Researcher: The target is a DUF982 domain-containing protein.

Target sequence: MSTRTFDSPVFVKQSSGLIQEIACLEDALEFLYEWPGERRGPIHATALRACQKAFETDYPLAAARAAFVGFAKSSRILEDITATMPWSHVTSSTAGSARGA

Starting nanobody: EVQLVESGGGLVQPGGSLRLSCAASGRISDLNIGGWYRQAPGKGRELVAGINLARGSTGYADSVKGRFTISRDNAKNTLYLQMNSLRPEDTAVYYCAFARSWLDFVDPDSVAYWGQGTLVTVSS

Predicted complex (target, then binder):
Amino acid sequence: MSTRTFDSPVFVKQSSGLIQEIACLEDALEFLYEWPGERRGPIHATALRACQKAFETDYPLAAARAAFVGFAKSSRILEDITATMPWSHVTSSTAGSARGA
Amino acid sequence: EVQLVESGGGLVQPGGSLRLSCAASGRISDLNIGGWYRQAPGKGRELVAGINLARGSTGYADSVKGRFTISRDNAKNTLYLQMNSLRPEDTAVYYCAFARSWLDFVDPDSVAYWGQGTLVTVSS
């Protein structure tokens, strides 16, 4: 089981209208690195530092996920997938991977 | 030079299914995102779906989420778009697209390579 995969994905809505799955630490880091420089503030910086710390050390993955969610909320891009698609009984049970592909 | 060959388009009734394929040839090692756009008559190109080629994480337009599934076969450098529960408003030319990043993929002017397009017509 991957040590970098979030217990459950975070979904974000791009300005293009794309609902993007952020399933792991690397997805979150990529998203944060691509975020426009003029829109970067303290909450972006906190999320980036938390995700980098989890990538480089034993910093808890769940804490990095929470920091990313805080960034997504403050940026008004967090998508509540359960409200639009209550599809899943897939638990992030122990290690958070989805059942099957 | 990268060449993209799309296939799988056609005429289908509402509620039907089609599977599009996009075979990529050439050097794609620096392209991280592959996916699909579509263009209905008289409209601009619209994002449909994308996938991170290394990690498999996906993105979908809200209008197709739950009905369309993007996948890839890295051994064959091929993208697939499974389209279920098709509606007349899905009628469009579907274009395969590859980009270096999500930022580039979501901007059609920054997409690195486009396919020629395959027509999907949903009509009774």
């Amino acid at each position: 089981m991957s040590t970098r995969t979030f217990d459950s994905p975070v979904f974000v809505k791009q300005s293009s209208g794309l609902i993007q799955e952020i399933a792991c630490l690397e997805d979150a880091l990529e998203f944060l690195y691509e975020w426009p420089g003029e829109r970067r503030g303290p909450i972006h910086a906190t999320a980036l530092r938390a995700c980098q710390k989890a990538f480089e050390t034993d910093y808890p993955l769940a804490a990095a996920r929470a920091a990313f969610v805080g960034f997504a909320k403050s940026s008004r891009i967090l998508e509540d997938i359960t409200a639009t698609m209550p599809w899943s009984h897939v638990t992030s049970s122990t290690a958070g991977s989805a059942r099957g592909a | 030079e990268v060449q993209l060959v799309e296939s799988g388009g056609g005429l289908v009734q509402p509620g039907g299914s089609l599977r599009l394929s996009c075979a990529a040839s050439g050097r794609i090692s620096d392209l991280n995102i592959g996916g699909w756009y579509r263009q209905a008559p008289g409209k601009g190109r619209e994002l449909v779906a994308g996938i991170n080629l290394a990690r498999g994480s996906t993105g979908y337009a809200d209008s197709v989420k739950g009905r369309f599934t993007i996948s890839r076969d890295n051994a064959k450098n091929t993208l697939y778009l499974q389209m279920n529960s098709l509606r007349p408003e899905d009628t469009a030319v579907y274009y395969c697209a590859f980009a270096r990043s999500w930022l580039d993929f979501v901007d059609p002017d920054s997409v690195a390579y486009w396919g020629q397009g395959t027509l999907v017509t949903v009509s009774s």

Modeller: Nothing here comes from an assay; the structures and all effects on binding are computed predictions.

Researcher: Is the binder's S101R mutant, numbered sequentially along the chain, a gain or a loss for binding?

Modeller: A predicted gain. In CDR3, both the old serine and the new arginine rest against the target's Glu34, on a helix. No salt bridge appears, but a positive charge near that acid plausibly helps. This becomes the best design so far.

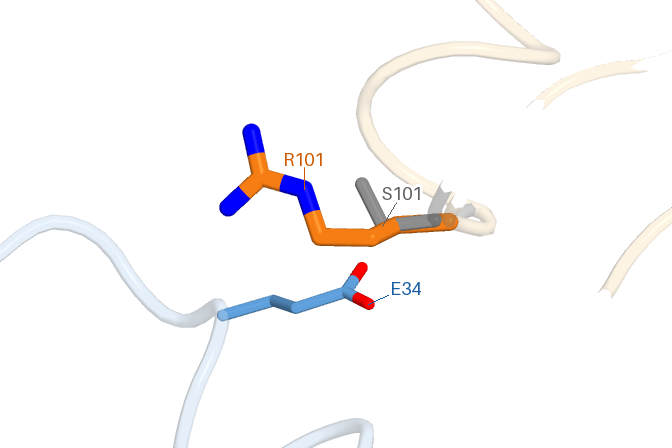
S101R beside target Glu34, with the old side chain gray, the new one orange and target residues blue. The close-ups each come from a single predicted structure, whose polar contacts are dashed; the description keeps to bonds found in a majority of the models.

Researcher: How would adding N32K change engagement with the target?

Modeller: It weakens predicted engagement. Asn32 in CDR1 has no steady target contact, and lysine only grazes the target's Glu30. The contacts don't explain the loss, though they suggest that extra positive charge near an acid is not enough. Asn32 stays.

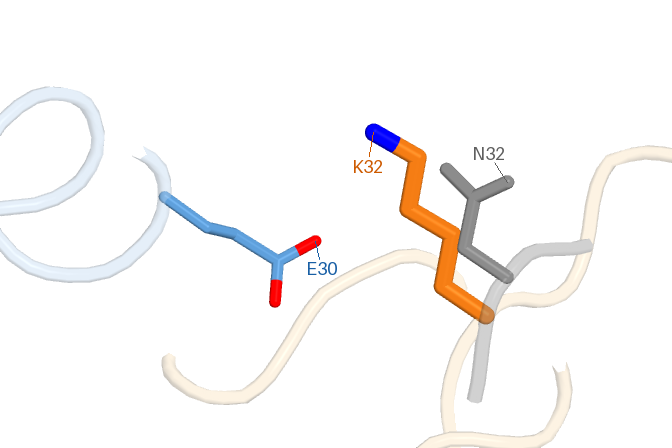
N32K shown with target Glu30.

Researcher: Would S57V make a stronger or a weaker candidate?

Modeller: Much weaker, the model suggests. Ser57 in CDR2 hydrogen-bonds to the target's Asp27, and with valine the binder cannot be placed reliably. Valine has no hydroxyl to continue that bond, which may be part of the cost. Serine is kept.

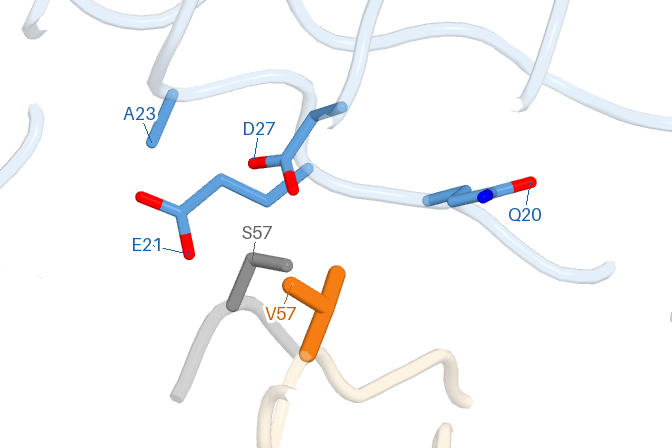
S57V among target Gln20, Glu21, Ala23 and Asp27.

Researcher: If R101Q were made, would binding suffer?

Modeller: Yes, predicted binding suffers badly, so Arg101 stays. Glutamine lies against the target's Glu34 as arginine does, so the contact alone doesn't separate them. Glutamine is neutral, however, and I infer that losing the charge matters.

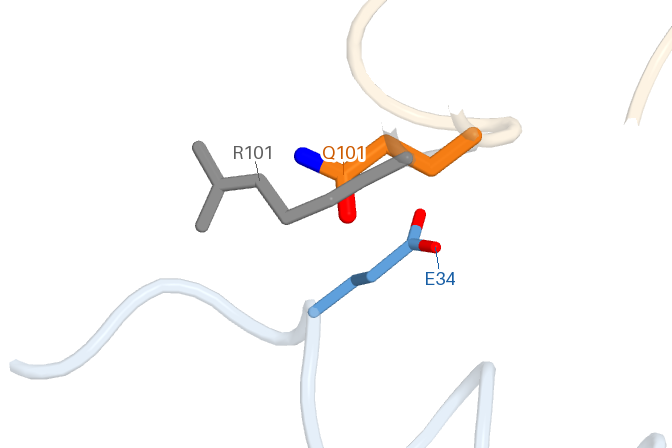
R101Q next to target Glu34.

Researcher: With R55W, does the binder become less sticky toward the target?

Modeller: Yes, far less sticky in the prediction. Arg55 in CDR2 sits against the target's Glu26 and Asp27 and forms salt bridges with Asp27 and Glu30. Tryptophan yields no dependable binding arrangement, probably because a bulky neutral ring cannot pair with those helix acids. The edit is dropped.

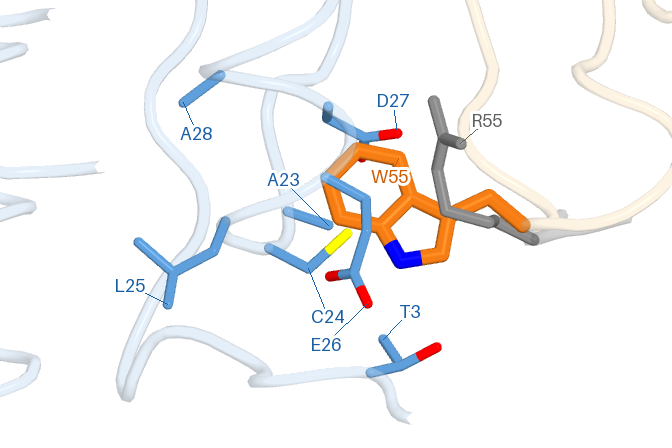
R55W laid onto the earlier design's pose, near target residues including Cys24, Glu26 and Asp27.

Researcher: Were the binder to carry S57N, how would it fare against the best design so far?

Modeller: Much worse, by prediction. Serine's hydrogen bond to the target's Asp27 gives way to an uncertain complex. Asparagine can also donate hydrogen bonds, so polarity seems insufficient, and its larger amide may not fit. Ser57 remains.

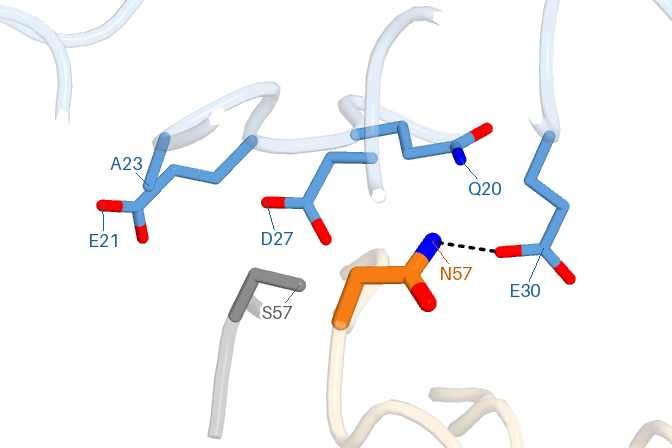
S57N with target Gln20, Glu21, Ala23, Asp27 and Glu30.

Researcher: In your view, is R55K a gain or a loss?

Modeller: A large predicted loss, and Arg55 is retained. Lysine keeps the charge, yet the model settles on no trustworthy placement. Arginine's broad guanidinium group may be needed to bridge the target's Asp27 and Glu30 together, which is harder for lysine's single amine.

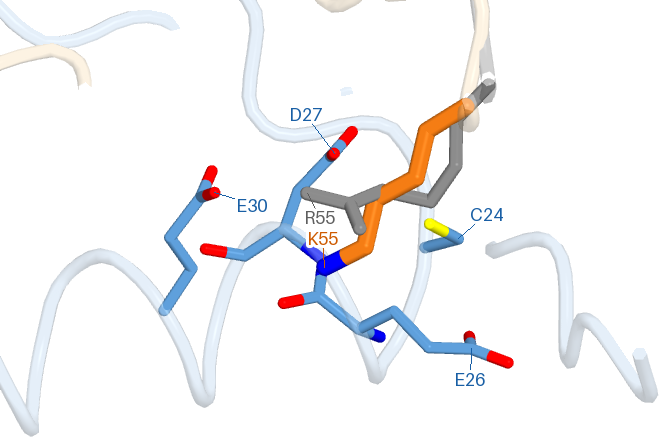
R55K laid onto the earlier design's pose, with target Cys24, Glu26, Asp27 and Glu30.

Researcher: What would R101N do to engagement?

Modeller: It sharply weakens modelled engagement. Asparagine still meets the target's Glu34, but the binder shifts its position. A short, neutral side chain may be unable to keep that contact in the arrangement arginine allows. Arg101 stays.

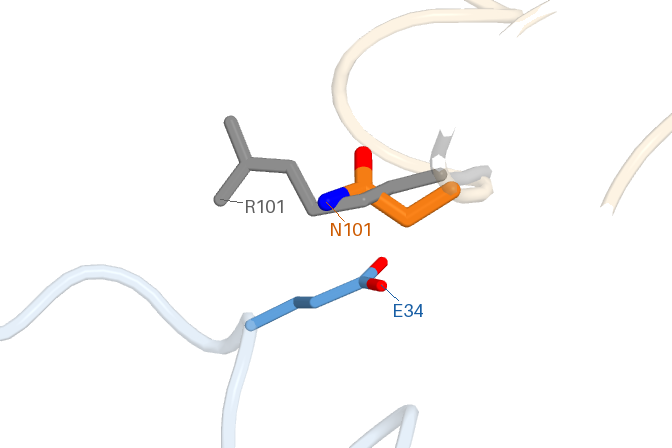
R101N beside target Glu34.

Researcher: Is the W102F mutant a stronger or a weaker candidate?

Modeller: It is expected to be much weaker. Trp102 in CDR3 lies against Leu18 and Gln20 on a target strand, whereas phenylalanine leaves the docking unresolved. An aromatic ring alone seems inadequate; tryptophan's larger surface or its ring NH may matter. Trp102 is kept.

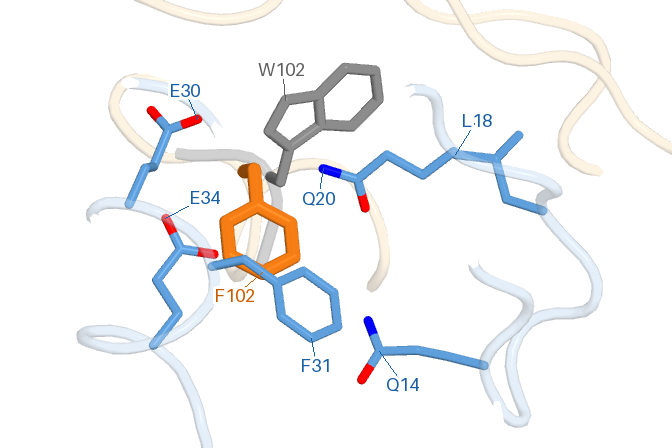
W102F laid onto the earlier design's pose, with target Gln14, Leu18, Gln20, Glu30, Phe31 and Glu34.

Researcher: Would binding suffer with S57T?

Modeller: Yes, severely, in the model. Threonine keeps a hydroxyl that could in principle bond to the target's Asp27 as serine's does, but no reliable complex emerges. Since it adds only a methyl group, I suspect this position tolerates little bulk or branching. Serine stays.

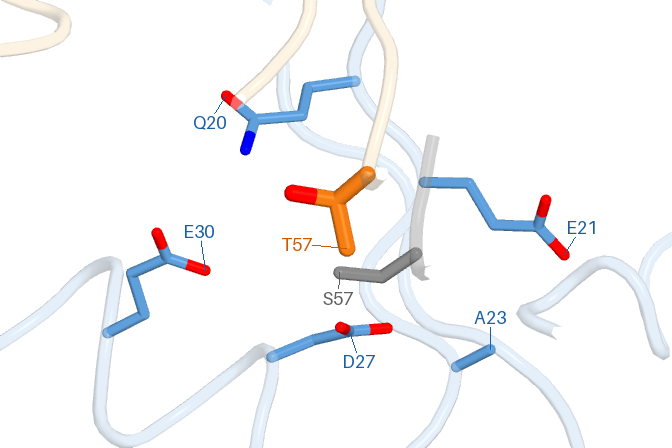
S57T among target Gln20, Glu21, Ala23, Asp27 and Glu30.

Researcher: Does R101K make the binder less sticky?

Modeller: Yes, it is predicted to be less sticky, so arginine remains. Lysine keeps the contact with the target's Glu34 and costs less than glutamine or asparagine. That fits a preference for positive charge, with some further benefit from arginine's reach or shape.

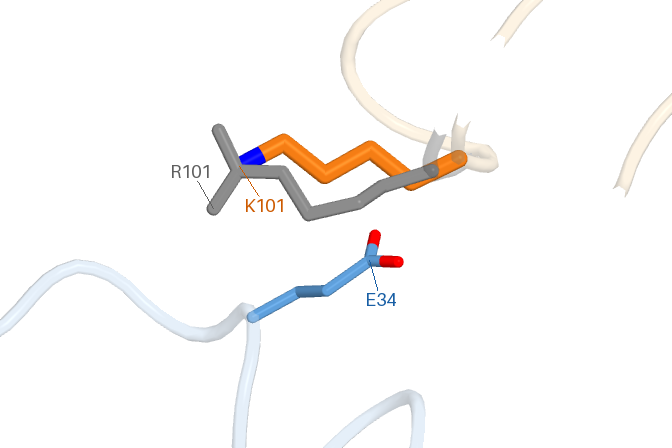
R101K shown with target Glu34.

Researcher: How would L103Y fare relative to the best design so far?

Modeller: Likely worse, according to the prediction. Leu103 in CDR3 makes a backbone hydrogen bond to the target's Glu34 and also nestles against that residue. Tyrosine preserves the bond but loses the packing, which may account for the decline. Leucine is retained.

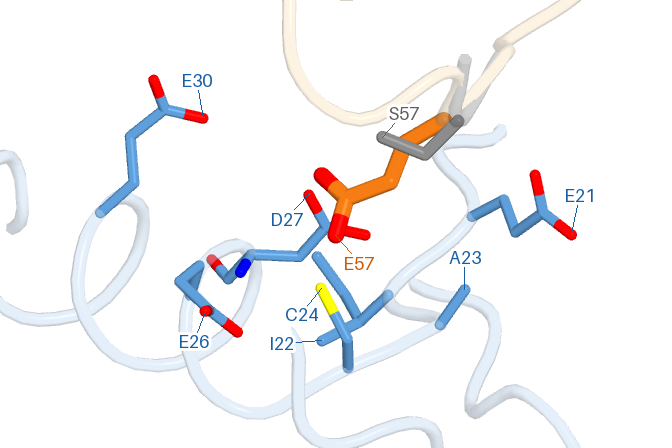
L103Y near target Glu34 and Pro36.

Researcher: Would you call S57E a gain or a loss?

Modeller: A heavy computed loss, with no credible placement of the binder. The small serine that bonds to the target's Asp27 becomes a longer, negative residue beside that acid. Both crowding and repulsion are plausible, and the edit is discarded.

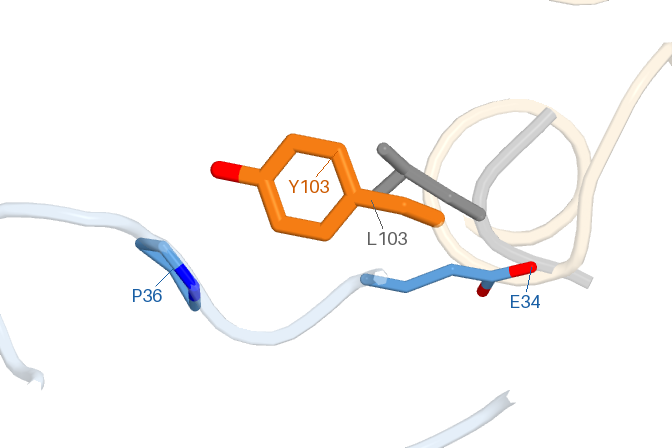
S57E laid onto the earlier design's pose, near target residues including Glu21, Glu26, Asp27 and Glu30.

Researcher: How does S57K change engagement?

Modeller: It greatly weakens predicted engagement. Lysine's charge complements the target's Asp27, serine's hydrogen-bond partner, yet the complex is again uncertain. Taken with the other replacements, this suggests that small size matters more here than charge. Ser57 stays.

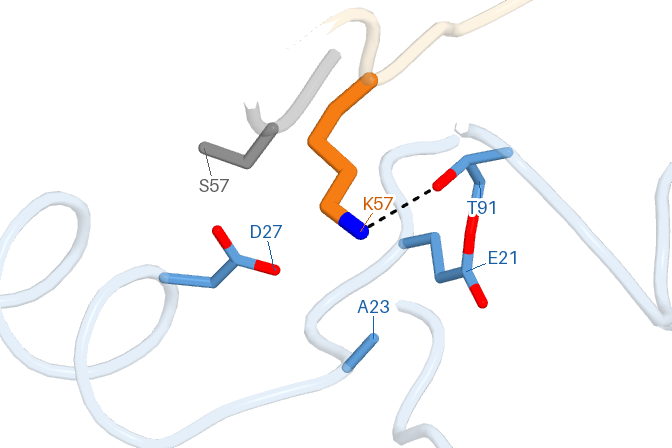
S57K with target Glu21, Ala23, Asp27 and Thr91.

Researcher: Would G59L give a stronger or a weaker candidate?

Modeller: Stronger, the model suggests. Gly59 in CDR2 only brushes the target's Leu18, Ile19 and Gln20, while leucine packs against the strand residues Gln14, Leu18 and Gln20. Its nonpolar side chain probably fills space that glycine leaves empty.

Elsewhere, the binder's Thr58 gains a hydrogen bond to target Glu21, and the binder's Asp62 settles against target Gly17 with a backbone-to-backbone hydrogen bond. The binder's Trp102 loses its contact with target Leu18. G59L joins S101R in the best design so far.

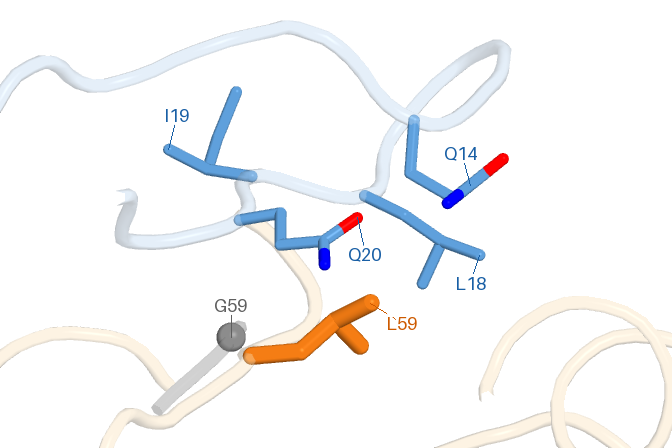
G59L beside target Gln14, Leu18, Ile19 and Gln20.

Researcher: If R101Y were made on that design, would binding suffer?

Modeller: Yes, predicted binding suffers greatly. Arg101 now makes only glancing contact with the target's Glu34, as does tyrosine, but with tyrosine the binder moves. So faint a contact explains little; arginine may contribute through longer-range attraction. It is kept.

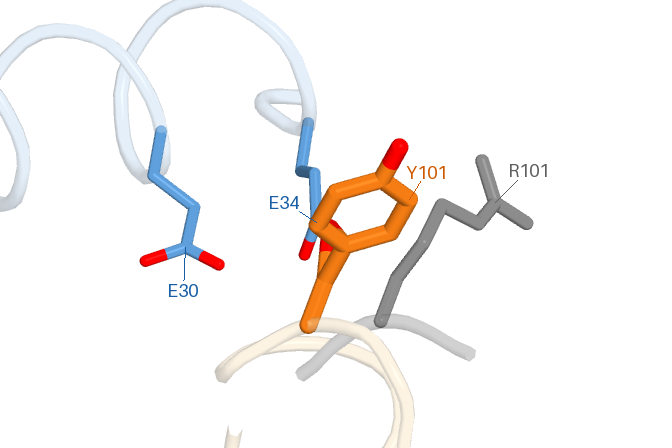
R101Y near target Glu30 and Glu34.

Researcher: With N52K, does the binder become less sticky?

Modeller: Yes, far less, as modelled. Asn52 in CDR2 just reaches the target's Glu30, and lysine leaves no well-defined complex. That light contact doesn't explain so large a loss, though a longer side chain might disturb the loop carrying the binder's Arg55 and Ser57. Asn52 stays.

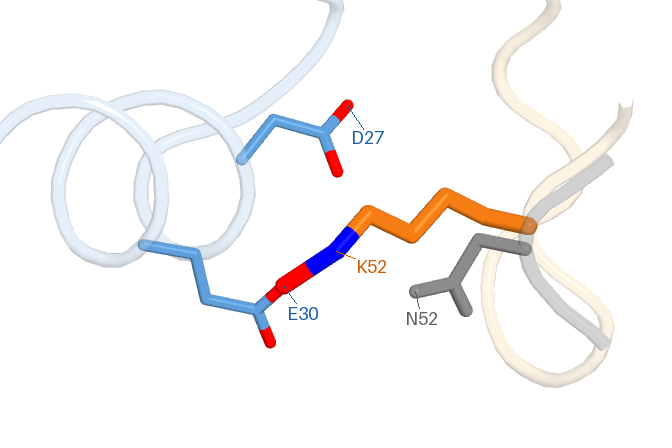
N52K with target Asp27 and Glu30.

Researcher: Which design comes out best overall?

Modeller: The one carrying S101R and G59L. It is predicted to be far better than the starting nanobody, and its interface is modelled with confidence.

Final sequence: EVQLVESGGGLVQPGGSLRLSCAASGRISDLNIGGWYRQAPGKGRELVAGINLARGSTLYADSVKGRFTISRDNAKNTLYLQMNSLRPEDTAVYYCAFARRWLDFVDPDSVAYWGQGTLVTVSS

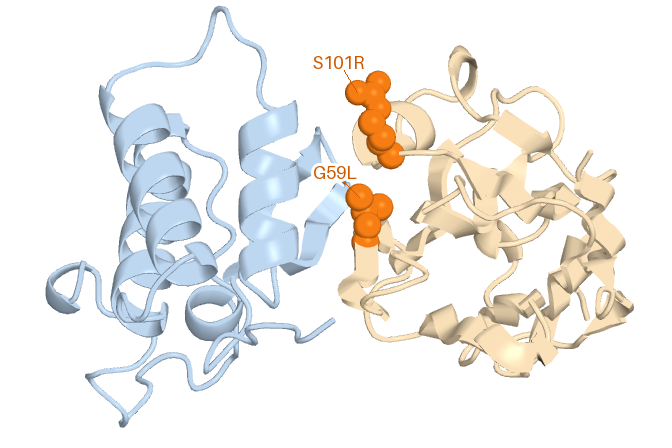
The whole final complex, with the target pale blue, the binder pale orange and the side chains changed by S101R and G59L as orange spheres.

Researcher: What does this target want from a binder?

Modeller: Against the target's acidic helical surface, the predictions favor arginine at binder position 55 to bridge Asp27 and Glu30, and a small serine at 57 to hydrogen-bond to Asp27. Near target Glu34, they favor arginine at 101 and leucine at 103.

Along the target's strands and adjoining loop, they favor backbone pairing supported by side-chain packing. The binder's Thr58, Tyr60 and Asp62 pair with the backbones of target Glu21, Ile19 and Gly17, respectively. Leucine at binder position 59 covers target Gln14, Leu18 and Gln20, and tryptophan at 102 rests on Gln20. The binder's Leu47 and Val106 add packing, though no edit tests them.

The predictions argue against enlarging Ser57, even to threonine, shrinking Trp102 to phenylalanine, putting tyrosine at 103 or removing the charge at 101. They also discourage adding lysine simply because the site is acidic: it fares worse at 32, 52 and 57, and does not stand in for arginine at 55 or 101.